The target was a MaoC-like domain-containing protein from an unclassified Rhizobacter.

Target sequence: MVGETFSLVVRLSDDEIRAGSRALHDLNPLHHELAAARAAGYPGLIASGAHTGAIFMGMTATHFSSPAPDGAPRSVLGLGFDIRFRNVVLADEDITFRWTVESSAWKGSLNGYVTRSIGEVRTARGLVLTGVANLLLRHA

Starting minibinder sequence: QRRFPFSFRFDRRYPNFLVRVTLSIDDDGDASFRIDFLFLDEKNPEPIPFREMLEFFAAASAFYDYALEYRRRRR

All structures and binding outcomes described here were computed predictions, not measurements.

## Variant 1: S61R

The S61R mutation seemed to hurt predicted binding relative to the parent, the best design at each stage and here the starting sequence. S61, on the binder's helix, had hydrogen-bonded to target loop residues D26 and S48. With arginine, the model could not place the binder reliably. A nearby aspartate might seem to invite a positive charge, but the site probably lacked room for so long a side chain.

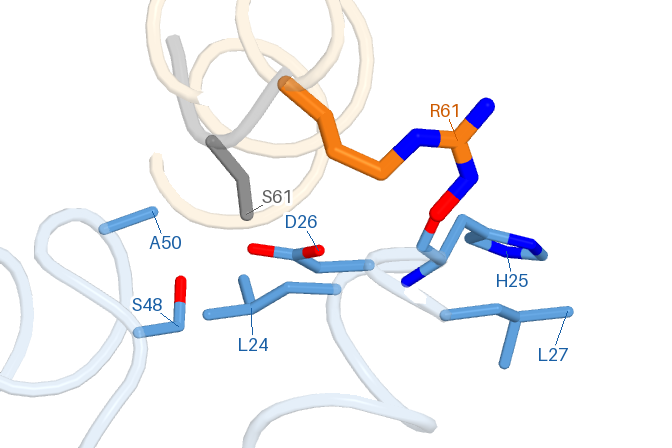
S61R is shown near target L24, D26, S48 and A50, with the old side chain gray, the new one orange and target residues blue. Here and below, any dashes link polar atoms that lie close in one sampled model; the text counts only contacts that most of the models share.

## Variant 2: F33Y

When F33Y was modeled, the complex was destabilized. F33 lay on the binder's third strand, its backbone hydrogen-bonded to target I83 and its ring against target M57 and F85. The tyrosine variant had no dependable binding geometry. Its hydroxyl may have been costly to bury among these nonpolar neighbors.

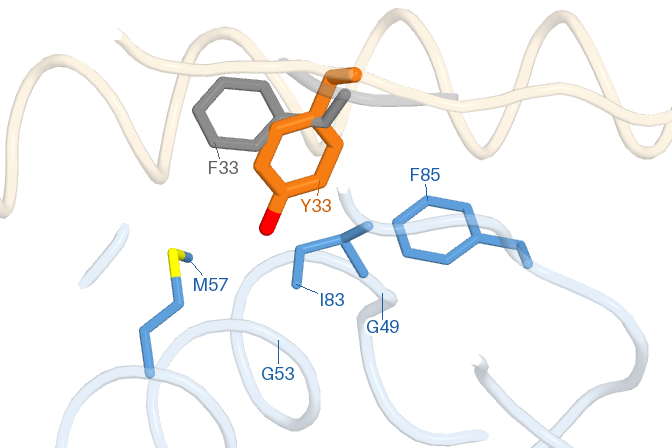
F33Y is shown with target M57, I83 and F85.

## Variant 3: F37L

In the F37L variant, the predicted interaction was weakened. Farther along the same binder strand, F37 had covered target G78, L79 and G80 and made a backbone hydrogen bond to L79. Leucine left the binder's placement uncertain. Glycines expose a flat stretch of backbone, which an aromatic ring plausibly covered better than a branched side chain could.

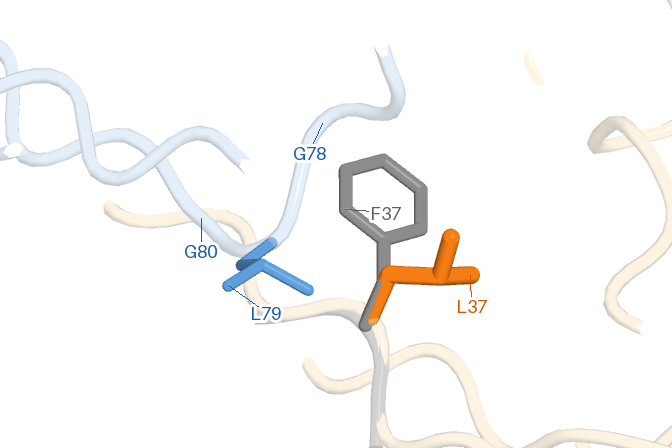
F37L is shown with target G78, L79 and G80.

## Variant 4: I35T

The computed outcome for I35T, compared with the parent, was a loss. Binder strand residue I35 had both paired with the backbone of target F81 and rested against that residue. Threonine kept the pairing and added a hydrogen bond to the F81 backbone, but gave up the nonpolar contact. Although binder F57 also reached target A50, the exchange suggested that this site preferred a hydrophobic side chain.

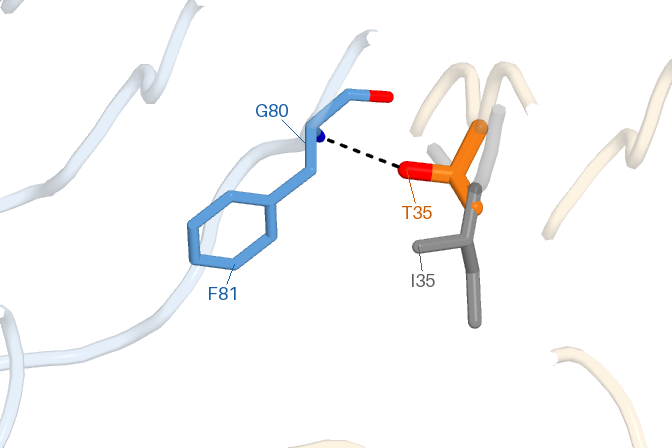
I35T is shown with target G80 and F81.

## Variant 5: R71V

As a variant of the parent, R71V was predicted to be a much weaker binder. R71, late in the binder's helix, had only grazed target R86, yet with valine no credible complex emerged. So slight a contact did not explain the size of the loss. Valine's low helix propensity may have contributed.

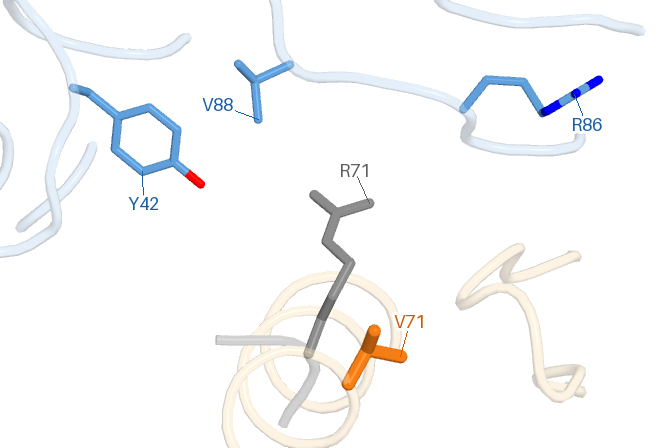
R71V is shown with target Y42, R86 and V88.

## Variant 6: S61A

The S61A mutation appeared to help in the model, and this variant became the parent. Alanine surrendered the serine's hydrogen bonds to target D26 and S48 and simply nestled against D26. Nearby, binder Y64 gained contact with target A50 and a hydrogen bond to the backbone of target I83, while binder R72 lost its bond to the target A40 backbone. Together with S61R, this suggested that a close fit of the helix mattered more here than polar bonding.

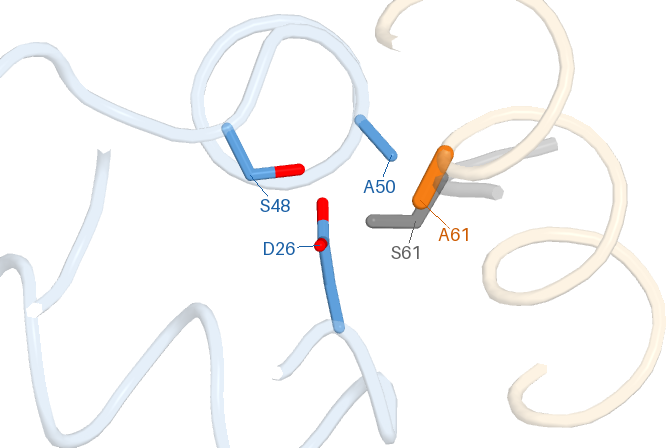
S61A is shown with target D26, S48 and A50.

## Variant 7: F33W

When F33W was modeled, the stability of the complex was essentially unaffected, and the parent was retained. Tryptophan preserved the binder's backbone bond to target I83 and its contact with target M57, and also leaned on I83. The site evidently accommodated a larger ring, so bulk alone was unlikely to explain the earlier tyrosine result.

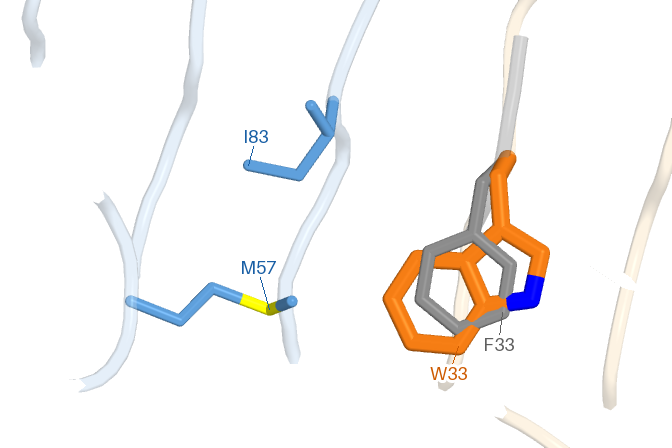
F33W is shown with target M57 and I83.

## Variant 8: A58R

In the A58R variant, the predicted interaction was strengthened, and the mutation joined S61A in the parent. A58, on the binder's helix, had scarcely reached target L24. Arginine lay along target L24 and H25 and hydrogen-bonded to H25 and the backbone of A23. Contact with L24 also shifted from binder F57 to binder A61. Arginine probably suited this end of a target helix because it combined a long aliphatic stem with a tip rich in hydrogen-bond donors.

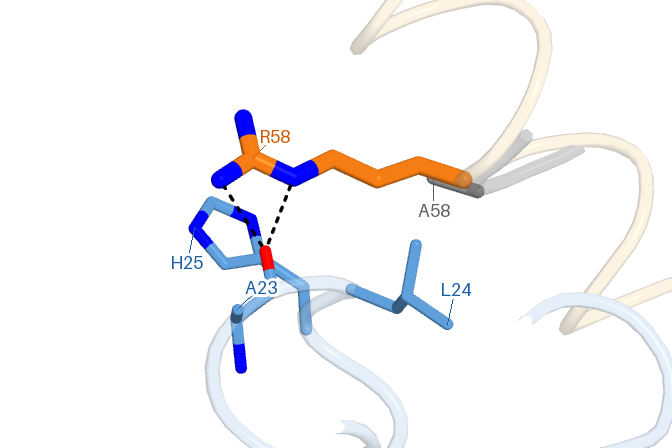
A58R is shown with target A23, L24 and H25.

## Variant 9: Y64R

For Y64R, the predicted result against the parent was a loss. The ring of binder helix residue Y64 had sat against target G49 and F85. Arginine still met F85 and hydrogen-bonded to the backbone of target A47, but left G49. Binder R58 also lost its hydrogen bonds to target A23 and H25 and its contact with L24. New contacts from binder S32, F33 and A61 did not compensate, suggesting that the ring had helped seat the helix.

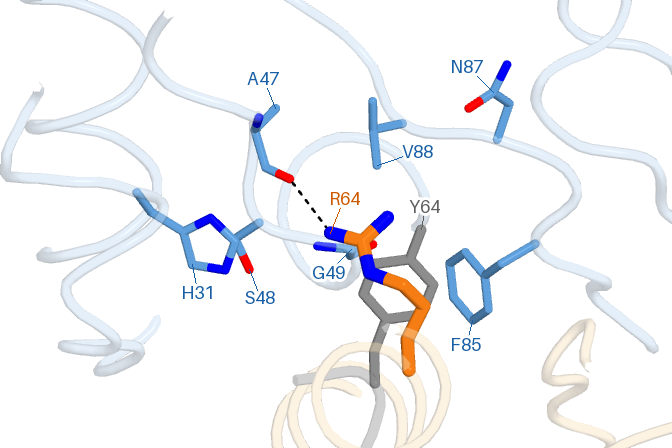
Y64R is shown with target A47, S48, G49 and F85.

## Variant 10: L68I

L68I was predicted to bind about as well as the parent, which stayed in place. Binder helix residue L68 had rested on target V88, whereas isoleucine only brushed target L30, Y42 and V88. Meanwhile, binder F33 gained contact with target F85, and binder Y64 with target S48. Either these gains offset the looser fit or the V88 contact contributed little.

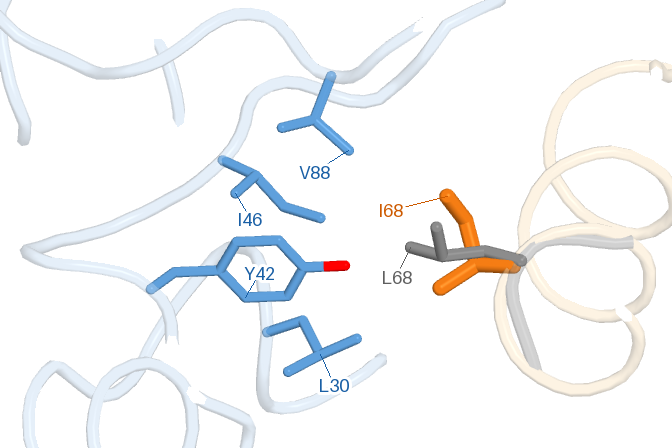
L68I is shown with target L30, Y42, I46 and V88.

## Variant 11: F33I

The F33I mutation seemed to do little to predicted binding and was not kept. Isoleucine maintained the backbone bond to target I83 but lay against target F85 instead of M57. Binder Y64 gained target S48, while binder I35, L68 and R71 lost interactions with target F81, V88 and R86, respectively. Position 33 thus appeared to accept hydrophobic side chains of quite different shapes, with no strict need for a ring.

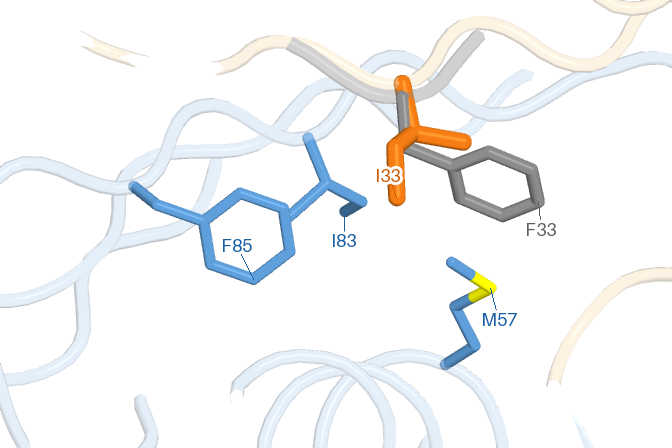
F33I is shown with target M57, I83 and F85.

## Variant 12: A31I

When A31I was modeled, the complex was stabilized, and the mutation was carried forward. In the parent, binder strand residue A31 had engaged target F85 only through a backbone hydrogen bond. Isoleucine kept that bond and pressed against F85, as binder F33 now did too. Binder Y64 gained target S48, while binder L68 and R71 lost their interactions with target V88 and R86. A β-branched hydrophobic residue likely served both to favor the strand conformation and to cover F85.

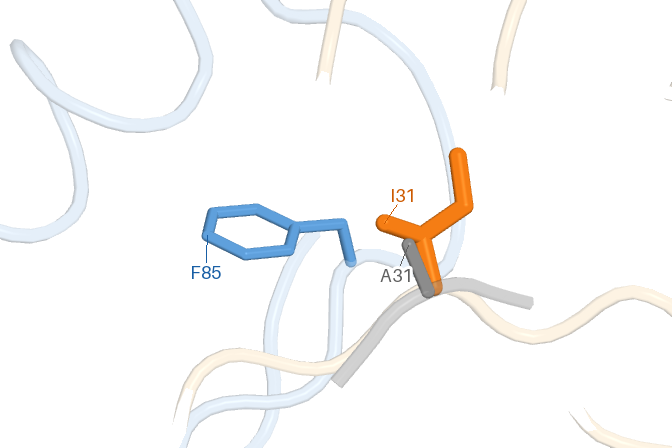
A31I is shown with target F85.

## Variant 13: L68T

In the L68T variant, the modeled interaction was weakened. Binder L68 by now made only glancing contact with target Y42, I46 and V88, and threonine retained just a faint approach to Y42. These marginal contacts explained little. Since isoleucine, also β-branched, had been tolerated, threonine's smaller size or polarity was a likelier cause than its branching.

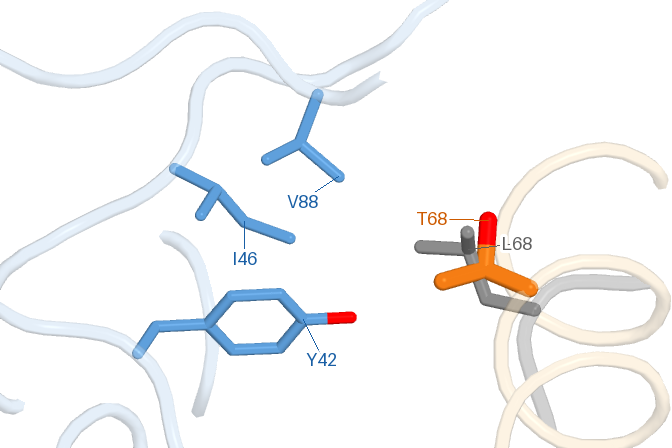
L68T is shown with target Y42, I46 and V88.

## Variant 14: F39L

Measured against the parent's prediction, the computed outcome for F39L was a gain, and it became the new parent. F39, toward the end of the binder's third strand, had lain against target L79. Leucine relinquished that contact and only skimmed target L110. The contacts did not account for the improvement, though the smaller residue may have eased crowding.

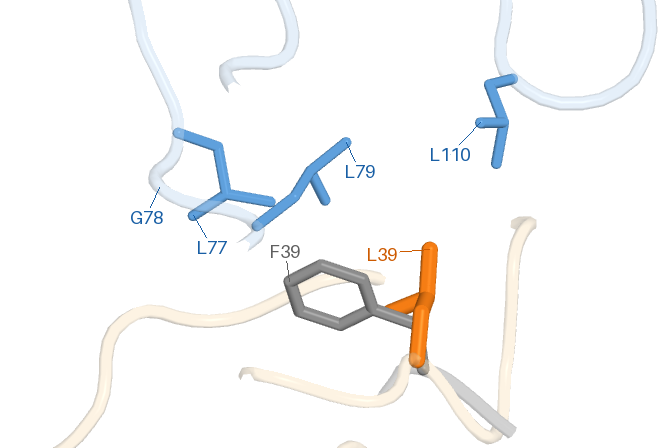
F39L is shown with target L77, G78, L79 and L110.

## Variant 15: A60L

As a variant of the parent, A60L was predicted to be an equally effective binder, and it was not adopted. Binder helix residue A60 had hardly met target A50, whereas leucine reached both A50 and F85. Binder F33 switched from target F85 to M57, and binder D26 formed a salt bridge with target R84. Leucine may merely have taken over surface that F33 had already covered.

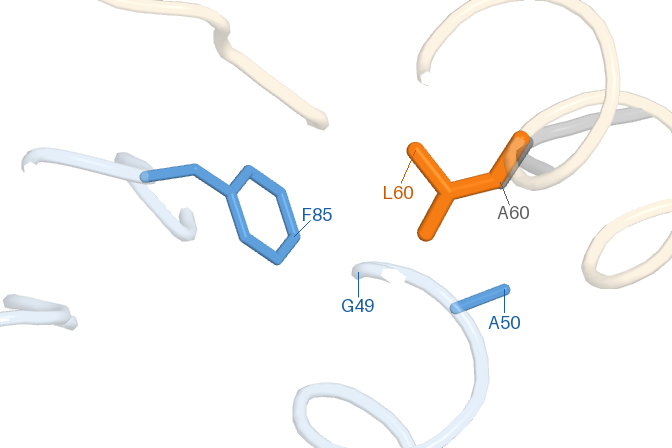
A60L is shown with target G49, A50 and F85.

## Variant 16: R58L/D65T

The R58L/D65T pair seemed to hurt predicted binding severely. On the binder's helix, R58 had engaged target A23, L24 and H25, while D65 had touched target N28 and hydrogen-bonded to target H31, despite lying near the like charge of target D26. The double mutant could not be positioned with confidence. Leucine could not supply arginine's hydrogen bonds, and threonine may have been too short to replace aspartate's, but neither mutation was tested alone.

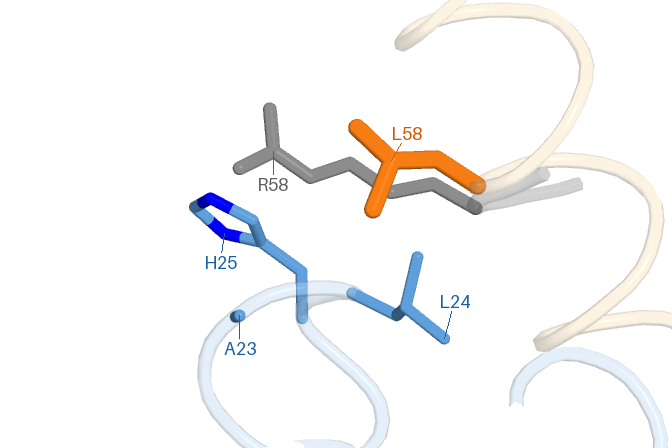
R58L is shown with target A23, L24 and H25.

## Variant 17: P45L/A60L

When P45L/A60L was modeled, the complex was stabilized, and both mutations were kept. Binder loop residue P45 had touched target L77; leucine held that contact and extended to target R138, perhaps along its aliphatic stem. Binder L60 again met target A50 and F85, with binder F33 moving from F85 to M57. Because A60L alone had been neutral in the same parent, the gain pointed to P45L, acting either independently or together with A60L.

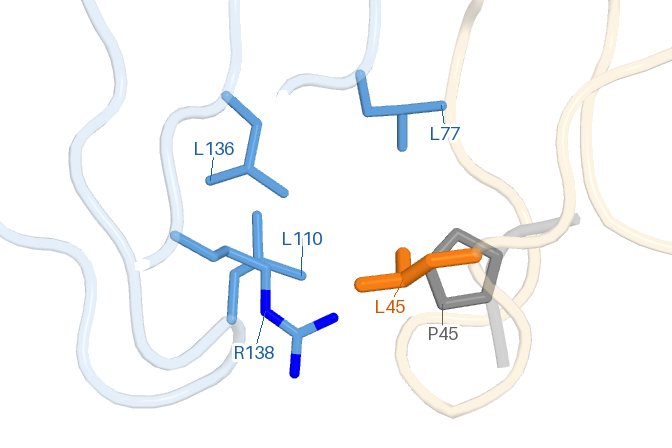
P45L is shown with target L77, L110, L136 and R138.

## The resulting design

The best design overall was A31I/F39L/P45L/A58R/A60L/S61A. It had a confidently modeled interface and was predicted to bind far better than the starting design.

Final sequence: QRRFPFSFRFDRRYPNFLVRVTLSIDDDGDISFRIDFLLLDEKNLEPIPFREMLEFFRALAAFYDYALEYRRRRR

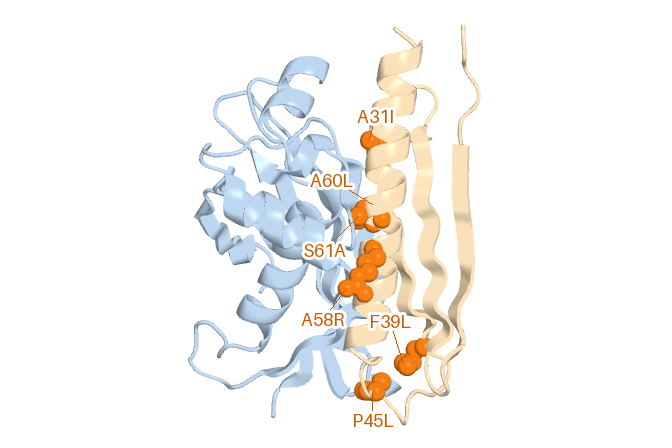
The whole final complex is shown with the target pale blue, the binder pale orange and the side chains that differ from the start as orange spheres.

## What the predictions favored

The predictions favored a binder strand paired, through the backbones of residues 31, 33, 35 and 37, with target F85, I83, F81 and L79. Its side chains were best kept hydrophobic: isoleucine at 31 and 35, phenylalanine at 37, and phenylalanine, tryptophan or isoleucine at 33. Binder D30 and R34 flanked these with salt bridges to target R86 and D82, although neither was varied. Leucine was favored at binder 39, beside target L110, and, in combination with A60L, at binder 45, beside target L77 and R138.

On the binder's helix, the models preferred arginine at 58 for target A23 to H25, a small alanine at 61 against target L24 and D26, and tyrosine at 64 over target S48, G49 and F85. Position 60 accepted alanine or leucine, and 68 leucine or isoleucine.

The predictions argued against hydroxyl-bearing replacements at binder 33, 35 and 68, leucine at 37, arginine at 61 or 64, valine at 71, and the R58L/D65T pair. A new hydrogen bond did not by itself improve predicted binding where it came at the expense of a close nonpolar fit.